# Side-chain swaps in a minibinder against a Patulibacter peptidoglycan binding-like domain

The binder covered a surface made of one helical stretch, the loops on either side of it and a little of the N-terminus. The target, a peptidoglycan binding-like domain-containing protein from Patulibacter, presented a mixture of small, hydrophobic and charged residues there.

Target sequence: MAAVPAAQASRVQQRLVHEGYLSDADVSGRYDPRTGAAVARWQADRGLRADGIVDTATADVLLGIPHHSIPRSSGR

Starting binder, 73 residues: MRELERLSPEQRRWLEREYRLLGASPAVRRNVEEAFRLVLEATGSVEGAWRFLQFQIEINKTPEGRAAAAAAA

In silico complex, binder last:
């Protein structure tokens, strides 16, 4: 697992605020415990694996990123 | 209440070893354990909370993660 960049953490947090899982005050720019708990709750509400980690499935739904446009290790 | 009691003895030994290898400060340890507590409270899933705890440990193993943690302290 690679470190989570501050810009990516901020985007996740802002989306969670929009969805009602965090408040503006919780947008720290760091993938902190509150962020993980909010992601986990969001995941659980949607029937995803609720571990607080933004995997591909979570990113597709939470961030609206088309899965085929994401540069992944597709050669696997 | 004492959420870390939900971990097996093996999981606790793993965590203590990781803390020692990282030279984890009390602040880092509290943050990692807070991560477990909050995800467990949010989901009721010990397995989900354990995965997130390991993820937080993994962040602390990289230079970027250590630098971010140091800046926050």
């Amino acid at each position: 697992m690679a470190a989570v960049p501050a810009a990516q953490a901020s985007r996740v947090q802002q989306r969670l605020v929009h969805e009602g899982y965090l408040s503006d005050a919780d947008v720290s720019g760091r993938y902190d415990p509150r962020t993980g708990a909010a992601v986990a709750r969001w995941q659980a509400d949607r029937g995803l694996r609720a571990d607080g980690i933004v995997d591909t499935a979570t990113a597709d739904v939470l961030l609206g990123i088309p899965h085929h446009s994401i540069p992944r290790s597709s050669g696997r | 209440m004492r959420e870390l009691e939900r971990l097996s003895p093996e999981q606790r030994r793993w965590l203590e070893r990781e803390y020692r290898l990282l030279g984890a400060s009390p602040a880092v340890r509290r943050n990692v354990e807070e991560a477990f507590r909050l995800v467990l409270e949010a989901t009721g899933s010990v397995e989900g909370a354990w995965r997130f705890l390991q993820f937080q440990i993994e962040i602390n193993k990289t230079p970027e993660g250590r630098a971010a943690a140091a800046a926050a302290a």

The binder's third helix lay along target Pro33, Arg34, Ala37, Ala40 and Arg41, while its fourth faced target Tyr31 and the loop from Arg49 to Ile53. All structures and binding effects here are model predictions, and experiments might show something different. Each trial applied one or more swaps to the reference, the best design so far.

## Trial 1: Glu34Trp + Gly48Leu

Binder Glu34 rested against target Pro33, and binder Gly48 grazed target Ala50 and Asp51. Following these swaps, the complex showed severely impaired predicted binding. No reliable placement of the binder emerged. Either enlarged side chain could have crowded the interface.

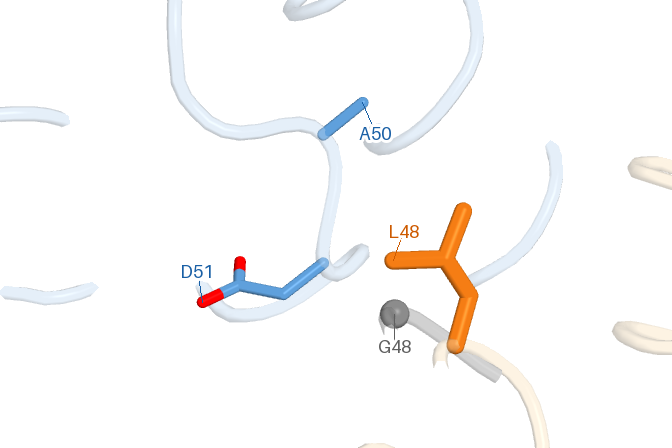
Gly48Leu near target Ala50 and Asp51, with the old side chain in gray, the new one in orange and target residues in blue. Dashes in these pictures mark polar contacts in a single prediction; the description keeps to bonds found in a majority of the models.

## Trial 2: Ala35Val

Binder Ala35 sat against the ring of target Pro33. In the valine variant, the modelled association was much weaker than in the reference, and the binding orientation became uncertain. A branched side chain probably needed more room than the proline left.

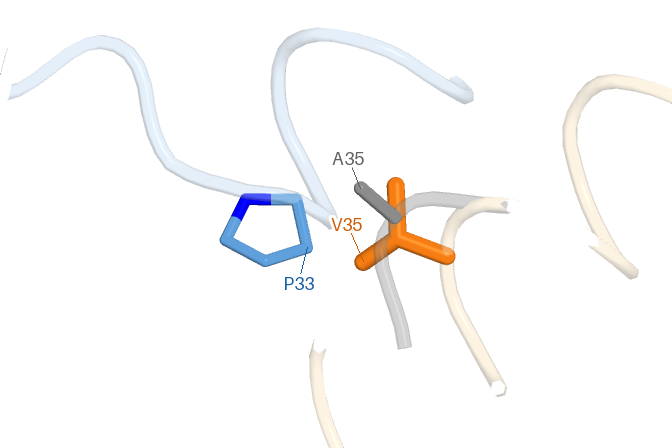
Ala35Val beside target Pro33.

## Trial 3: Ala35Ser + Phe55Leu

Binder Ala35 touched target Pro33, while binder Phe55 lay against target Val4, Tyr31 and Ile53. After both swaps, the binder showed a computed loss in affinity. Serine still met Pro33, but leucine kept only Ile53, and binder Gln56 lost its hydrogen bond to the backbone of target Tyr31. Leucine may have been too short to span this hydrophobic patch, though serine could also have contributed.

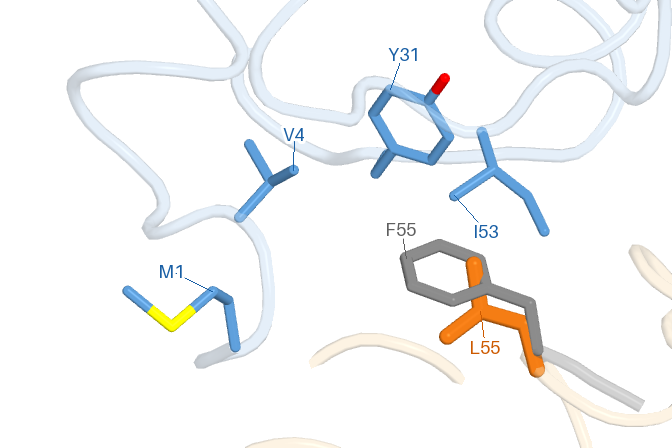
Phe55Leu with target Met1, Val4, Tyr31 and Ile53.

## Trial 4: Arg51Phe + Glu64Asp

Binder Arg51 leaned on target Asp51, close to the like charge of target Arg49; binder Glu64 had no lasting contact. With these swaps, engagement was predicted to suffer. Phenylalanine only brushed target Asp51 and Ile53, and the new aspartate stayed clear. Losing a positive charge beside Asp51 may have outweighed any relief from repulsion.

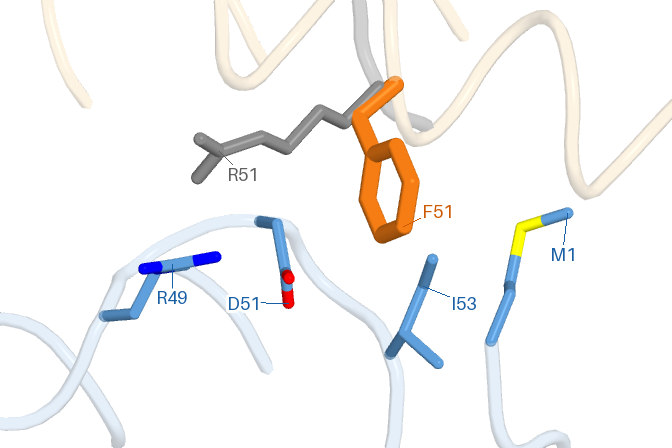
Arg51Phe with target Met1, Arg49, Asp51 and Ile53.

## Trial 5: Ser45Asp + Ala67Arg

Neither binder Ser45, in a loop, nor Ala67, in the fifth helix, touched the target consistently. Following the swaps, the binder was expected to bind about as strongly as before, and the reference was retained. Aspartate found no partner and arginine just reached target Arg30, so both charges were probably too peripheral to matter.

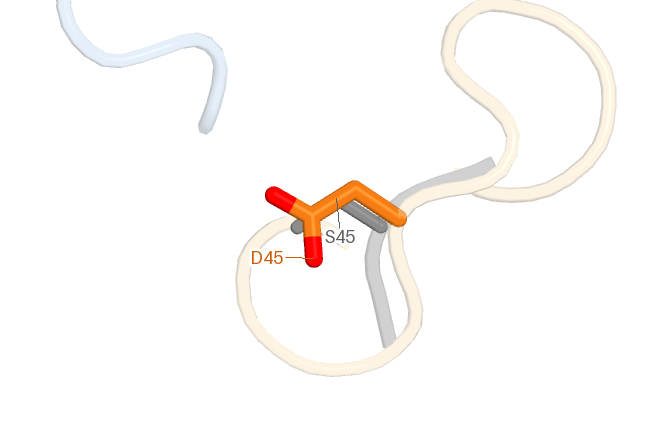
Ser45Asp, with no target residue near enough to draw.

## Trial 6: Leu38Glu + Gly48Val

Binder Leu38 covered target Pro33 and Arg34, and binder Gly48 skimmed target Ala50 and Asp51. The resulting complex showed greatly impaired binding in the prediction, with no dependable orientation. A carboxylate would cover a proline poorly, even with an arginine nearby, and valine may have crowded the target loop.

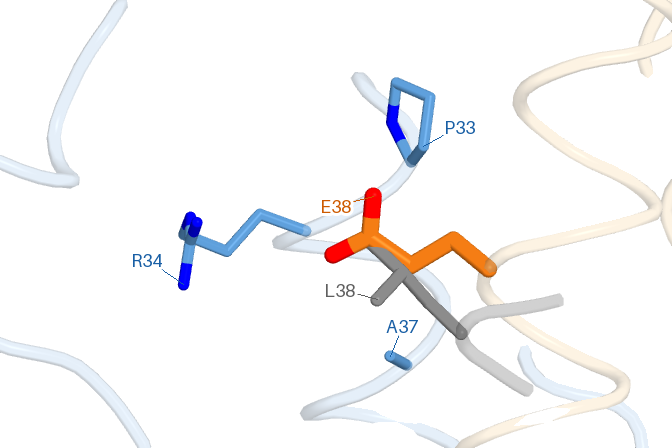
Leu38Glu with target Pro33, Arg34 and Ala37.

## Trial 7: Leu22Ile

Binder Leu22, in the second helix, had no regular contact with the target. In the isoleucine variant, the computed interaction was about as strong as in the reference, which stayed in place. Isoleucine also remained off the interface, and presumably served the fold equally well.

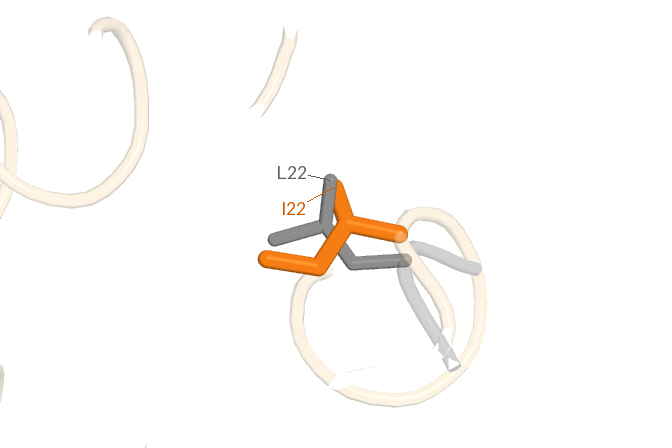
Leu22Ile, with no target residue within drawing range.

## Trial 8: Ala42Leu

Binder Ala42 nestled against target Ala37 and Arg41. After the swap, the binder showed a large predicted loss in affinity and could not be placed with confidence. The helices probably approached too closely here to take extra bulk without cost.

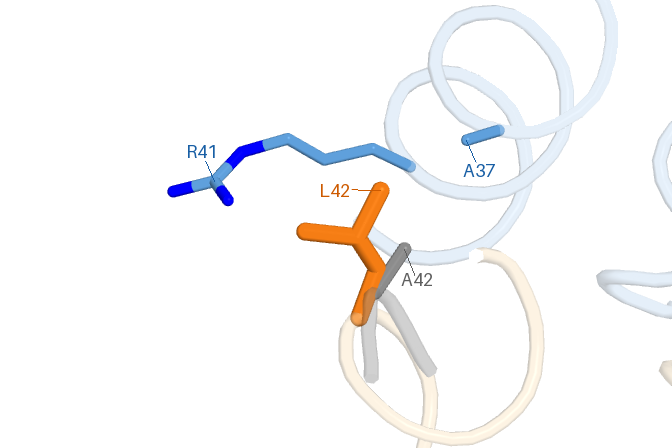
Ala42Leu facing target Ala37 and Arg41.

## Trial 9: Asn31Tyr + Gln56Phe

Binder Asn31 touched target Pro33, and binder Gln56 hydrogen-bonded to the backbone of target Tyr31. With both swaps, predicted engagement was enhanced, and this design became the reference.

The new tyrosine lay against target Pro33, the phenylalanine against target Asp32 and Pro33, and binder Phe52 picked up target Asp51. Aromatic faces pack well on proline rings, which may have more than repaid the lost hydrogen bond. Neither swap was tested alone.

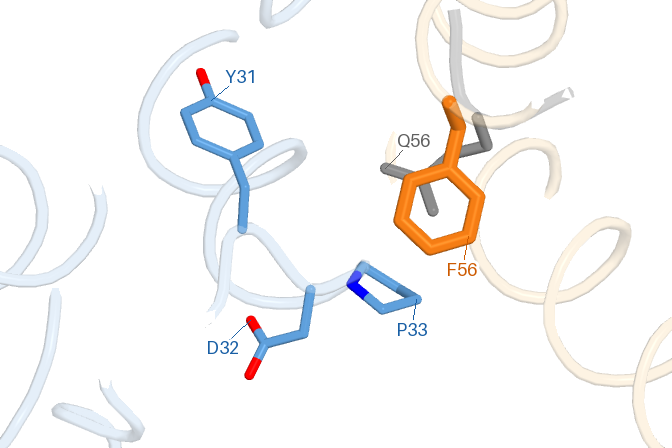
Gln56Phe with target Tyr31, Asp32 and Pro33.

## Trial 10: Ala35Val

Binder Ala35 still rested on target Pro33, now with aromatic neighbours. Following the swap, the binder was predicted to bind more weakly.

This time it stayed docked, with valine on Pro33, but its contacts shifted. Binder Leu38 gained target Ala37, binder Thr43 traded target Ala40 for Asp51, binder Glu34 left target Pro33, and binder Phe52 left target Asp51. The extra bulk seemed to nudge the helix out of its seat.

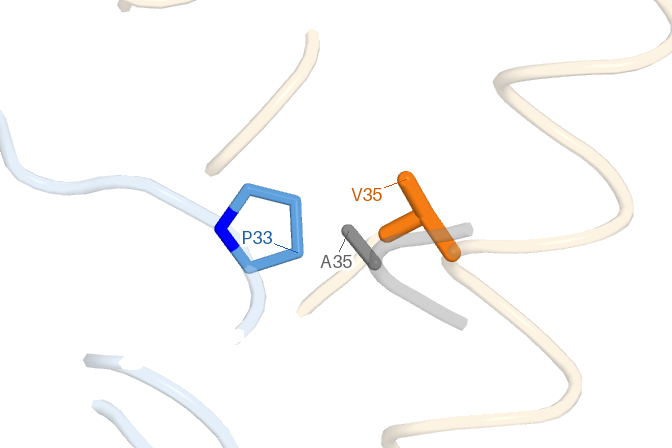
Ala35Val against target Pro33.

## Trial 11: Phe52Glu

Binder Phe52 spread across target Tyr31, Gly36, Asp51 and Gly52. With glutamate there, the complex showed impaired modelled binding. The new side chain kept only Asp51 and Gly52, and, among other shifts, binder Ala42 lost target Ala37. Glycines leave room for a flat ring to lie against the backbone; glutamate probably filled that space poorly while bringing negative charge toward an aspartate.

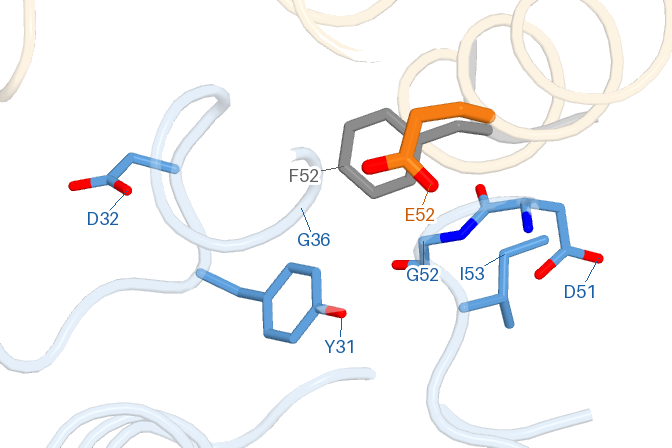
Phe52Glu with target Tyr31, Asp32, Gly36, Asp51, Gly52 and Ile53.

## Trial 12: Ala42Phe + Phe52His

Binder Ala42 met target Ala37 and Arg41, and binder Phe52 occupied the glycine-lined patch beside target Tyr31. In this variant, the predicted interaction was weaker than in the reference.

Phenylalanine kept the alanine's partners, so bulk at position 42 did not always prevent docking. Histidine hydrogen-bonded to the backbone of target Asp51 and Gly52 but missed Tyr31, and binder Leu38 lost target Arg34. The new bonds apparently could not offset reduced hydrophobic cover, crowding at 42, or both.

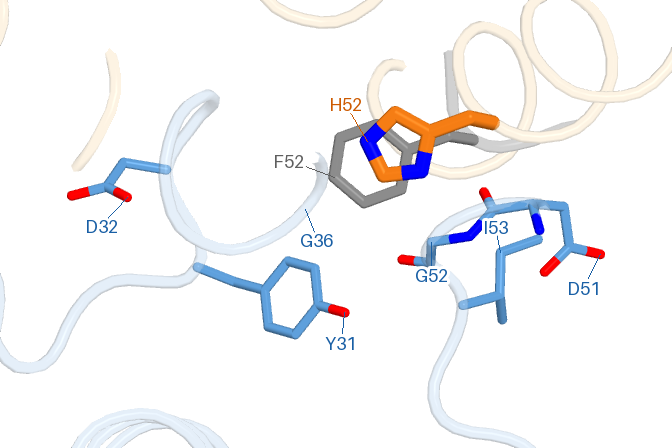
Phe52His with target Tyr31, Asp32, Gly36, Asp51, Gly52 and Ile53.

## Trial 13: Tyr31Asp + Phe56Leu

Binder Tyr31 and Phe56 both lay against target Pro33, the latter also touching target Asp32. After these swaps, the binder showed a steep drop in computed affinity. Aspartate only skimmed target Arg30 and Pro33, leucine hardly reached target Tyr31, and binder Ala42 lost target Ala37. Removing both rings likely left the proline poorly covered.

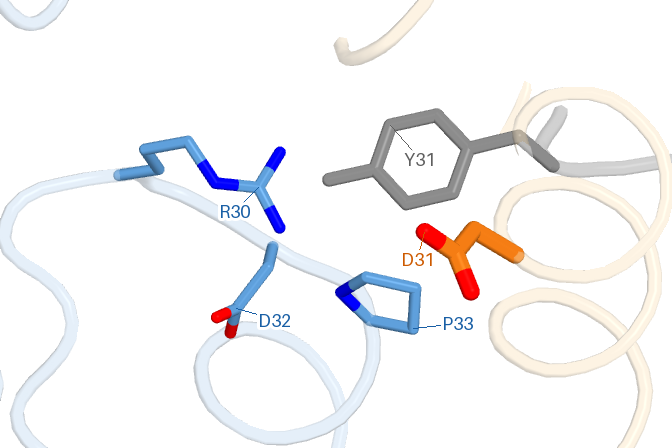
Tyr31Asp with target Arg30, Asp32 and Pro33.

## Trial 14: Ala35Arg + Glu64Asp

Binder Ala35 abutted target Pro33, and binder Glu64 now grazed target Ala6. With both swaps, engagement was expected to be badly impaired, and no convincing arrangement was found. Given that even valine was costly at position 35, the long, charged arginine was the likelier cause.

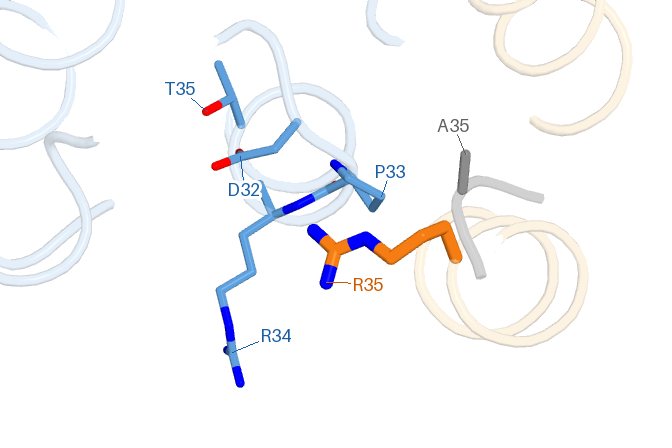
Ala35Arg laid onto the earlier design's pose, with target Asp32, Pro33, Arg34 and Thr35.

## Trial 15: Thr43Lys + Gly48Asp

Binder Thr43 fitted against target Ala40 and Ala50, while binder Gly48 lightly touched target Ala50 and Asp51. Following the swaps, the binder bound more weakly in the model. Lysine held no contact, aspartate pressed against Ala50 and Asp51, and binder Arg51 moved from target Asp51 to Arg49. Both the lost threonine packing and the pairing of like charges could have hurt.

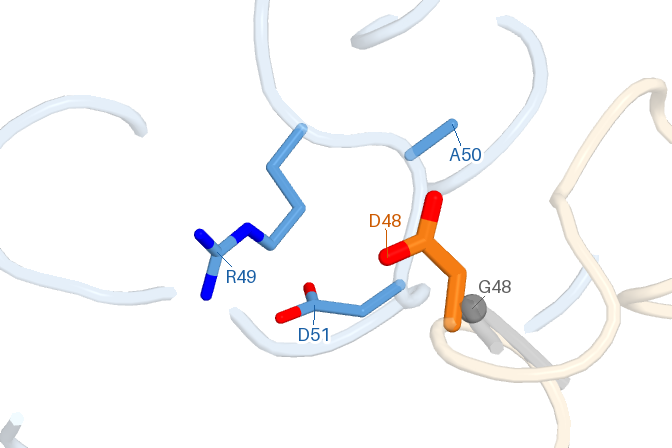
Gly48Asp with target Arg49, Ala50 and Asp51.

## Trial 16: Phe55Tyr + Phe56Leu

Binder Phe55 lay on target Tyr31 and Ile53, and binder Phe56 on target Asp32 and Pro33. Following these swaps, the complex showed sharply impaired predicted binding.

Tyrosine kept both partners and added target Met1, whereas leucine again withdrew to a faint touch on target Tyr31. Binder Phe52 also lost target Asp51. Phe56Leu had now appeared in two large losses, suggesting that this ring mattered, though a penalty from the new hydroxyl could not be excluded.

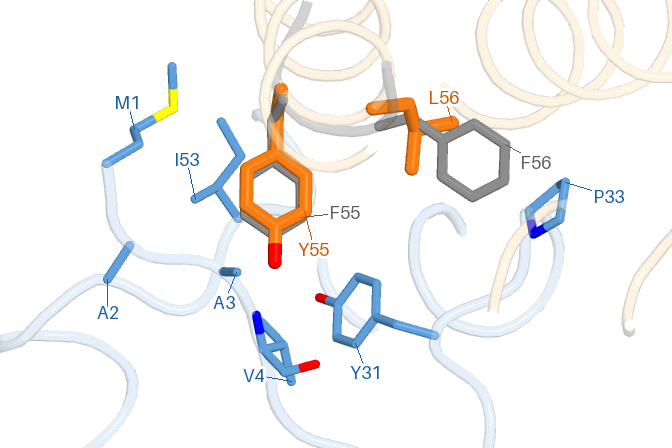
Phe55Tyr + Phe56Leu with target Met1, Ala2, Ala3, Val4, Tyr31, Pro33 and Ile53.

## Trial 17: Tyr19Leu + Thr62Ser

Binder Tyr19, in the second helix, and Thr62, in a loop, had no persistent target contacts. In this variant, the modelled association was stronger than in the reference, so both swaps were carried forward. Leucine stayed away from the target and serine just brushed target Ala3. These contacts did not explain the gain, which may have arisen within the binder's own fold.

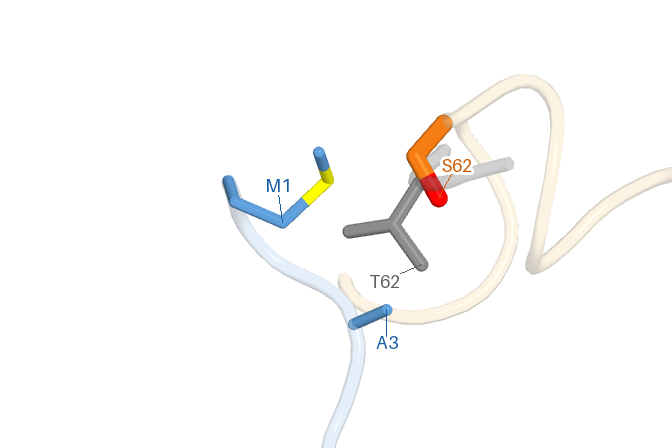
Thr62Ser near target Met1 and Ala3.

## Trial 18: Ala69Leu

Binder Ala69, in the fifth helix, made no steady contact with the target. After the swap, the binder showed a predicted gain in affinity and became the reference. Leucine came into light contact with target Arg30, while binder Glu34 left target Pro33. It may have shielded the arginine's aliphatic stem, but so faint a contact was at best a partial explanation.

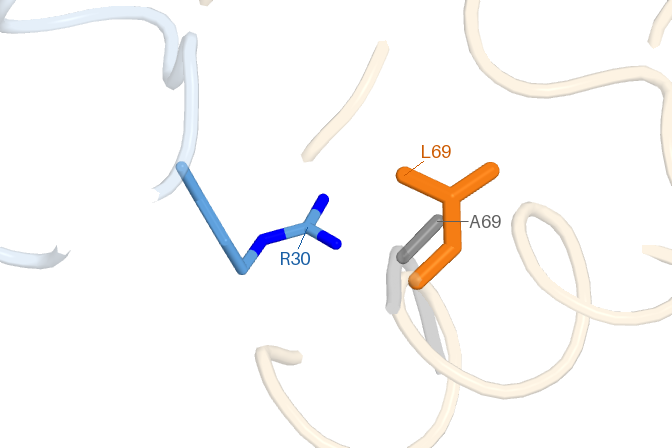
Ala69Leu near target Arg30.

## Trial 19: Tyr31Val + Gly48Lys

Binder Tyr31 covered target Pro33, and binder Gly48 sat just off target Ala50 and Asp51. With these swaps, computed engagement was impaired.

Valine still touched Pro33, lysine lay against Ala50 and Asp51, and binder Arg51 formed a salt bridge with target Asp51. Binder Glu34 and Leu38 regained target Pro33 and Arg34, respectively, but binder Thr43 lost target Ala40. The added contacts apparently did not compensate for the missing ring, the bulk at position 48, or both.

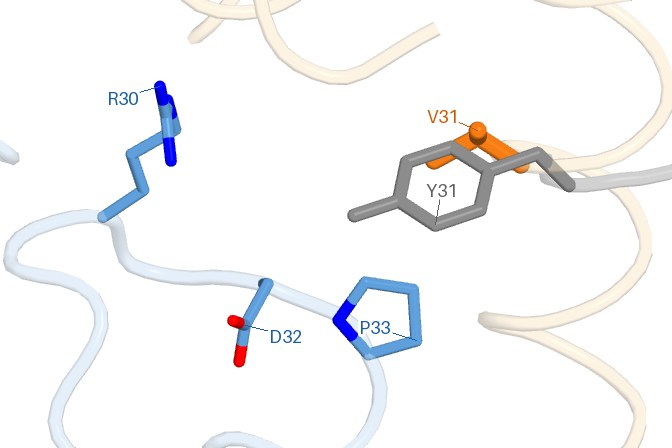
Tyr31Val with target Arg30, Asp32 and Pro33.

## The resulting design

The best design was the one from trial 18, carrying Tyr19Leu + Asn31Tyr + Gln56Phe + Thr62Ser + Ala69Leu. Its predicted binding was far better than that of the starting binder, and its interface was modelled with confidence.

Final sequence: MRELERLSPEQRRWLERELRLLGASPAVRRYVEEAFRLVLEATGSVEGAWRFLQFFIEINKSPEGRAALAAAA

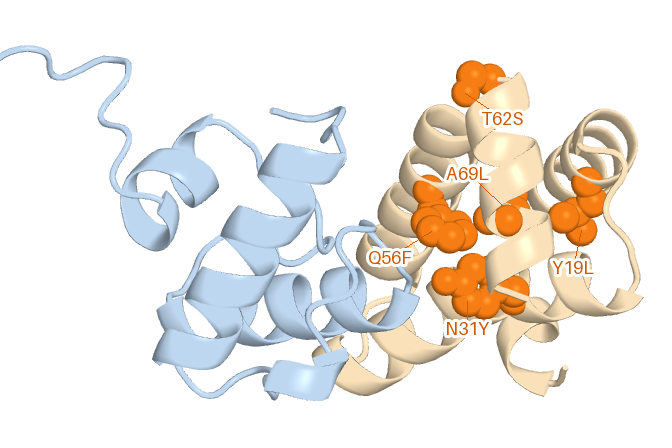
The whole final complex, with the target in pale blue, the binder in pale orange and the side chains that differ from the start as orange spheres.

## What the predictions favored on this target

The predictions favored hydrophobic cover around target Pro33, supplied by aromatic rings at binder positions 31 and 56 and leucine at 38. Beside that patch, they favored binder Phe52 over target Tyr31, Gly36 and Gly52, and binder Phe55 on target Tyr31 and Ile53. Variants that shrank these side chains or made them more polar all fared worse, although only Phe52Glu was tested alone.

Where the surfaces came close, small residues were preferred: binder Ala35 against target Pro33, Ala42 against target Ala37 and Arg41, and Thr43 against target Ala40 and Ala50. Binder Gly48 and Arg51, facing target Asp51, also seemed best retained. The evidence for 43, 48 and 51 came only from combined swaps. At the margins, binder Leu69 and the Leu19 and Ser62 pair helped for less obvious reasons.

The changes to avoid were added bulk at binder positions 35, 42 and probably 48, charge in the hydrophobic patches, and giving up an aromatic ring. Variants that gained hydrogen bonds or a salt bridge while losing a ring were still predicted to bind more weakly.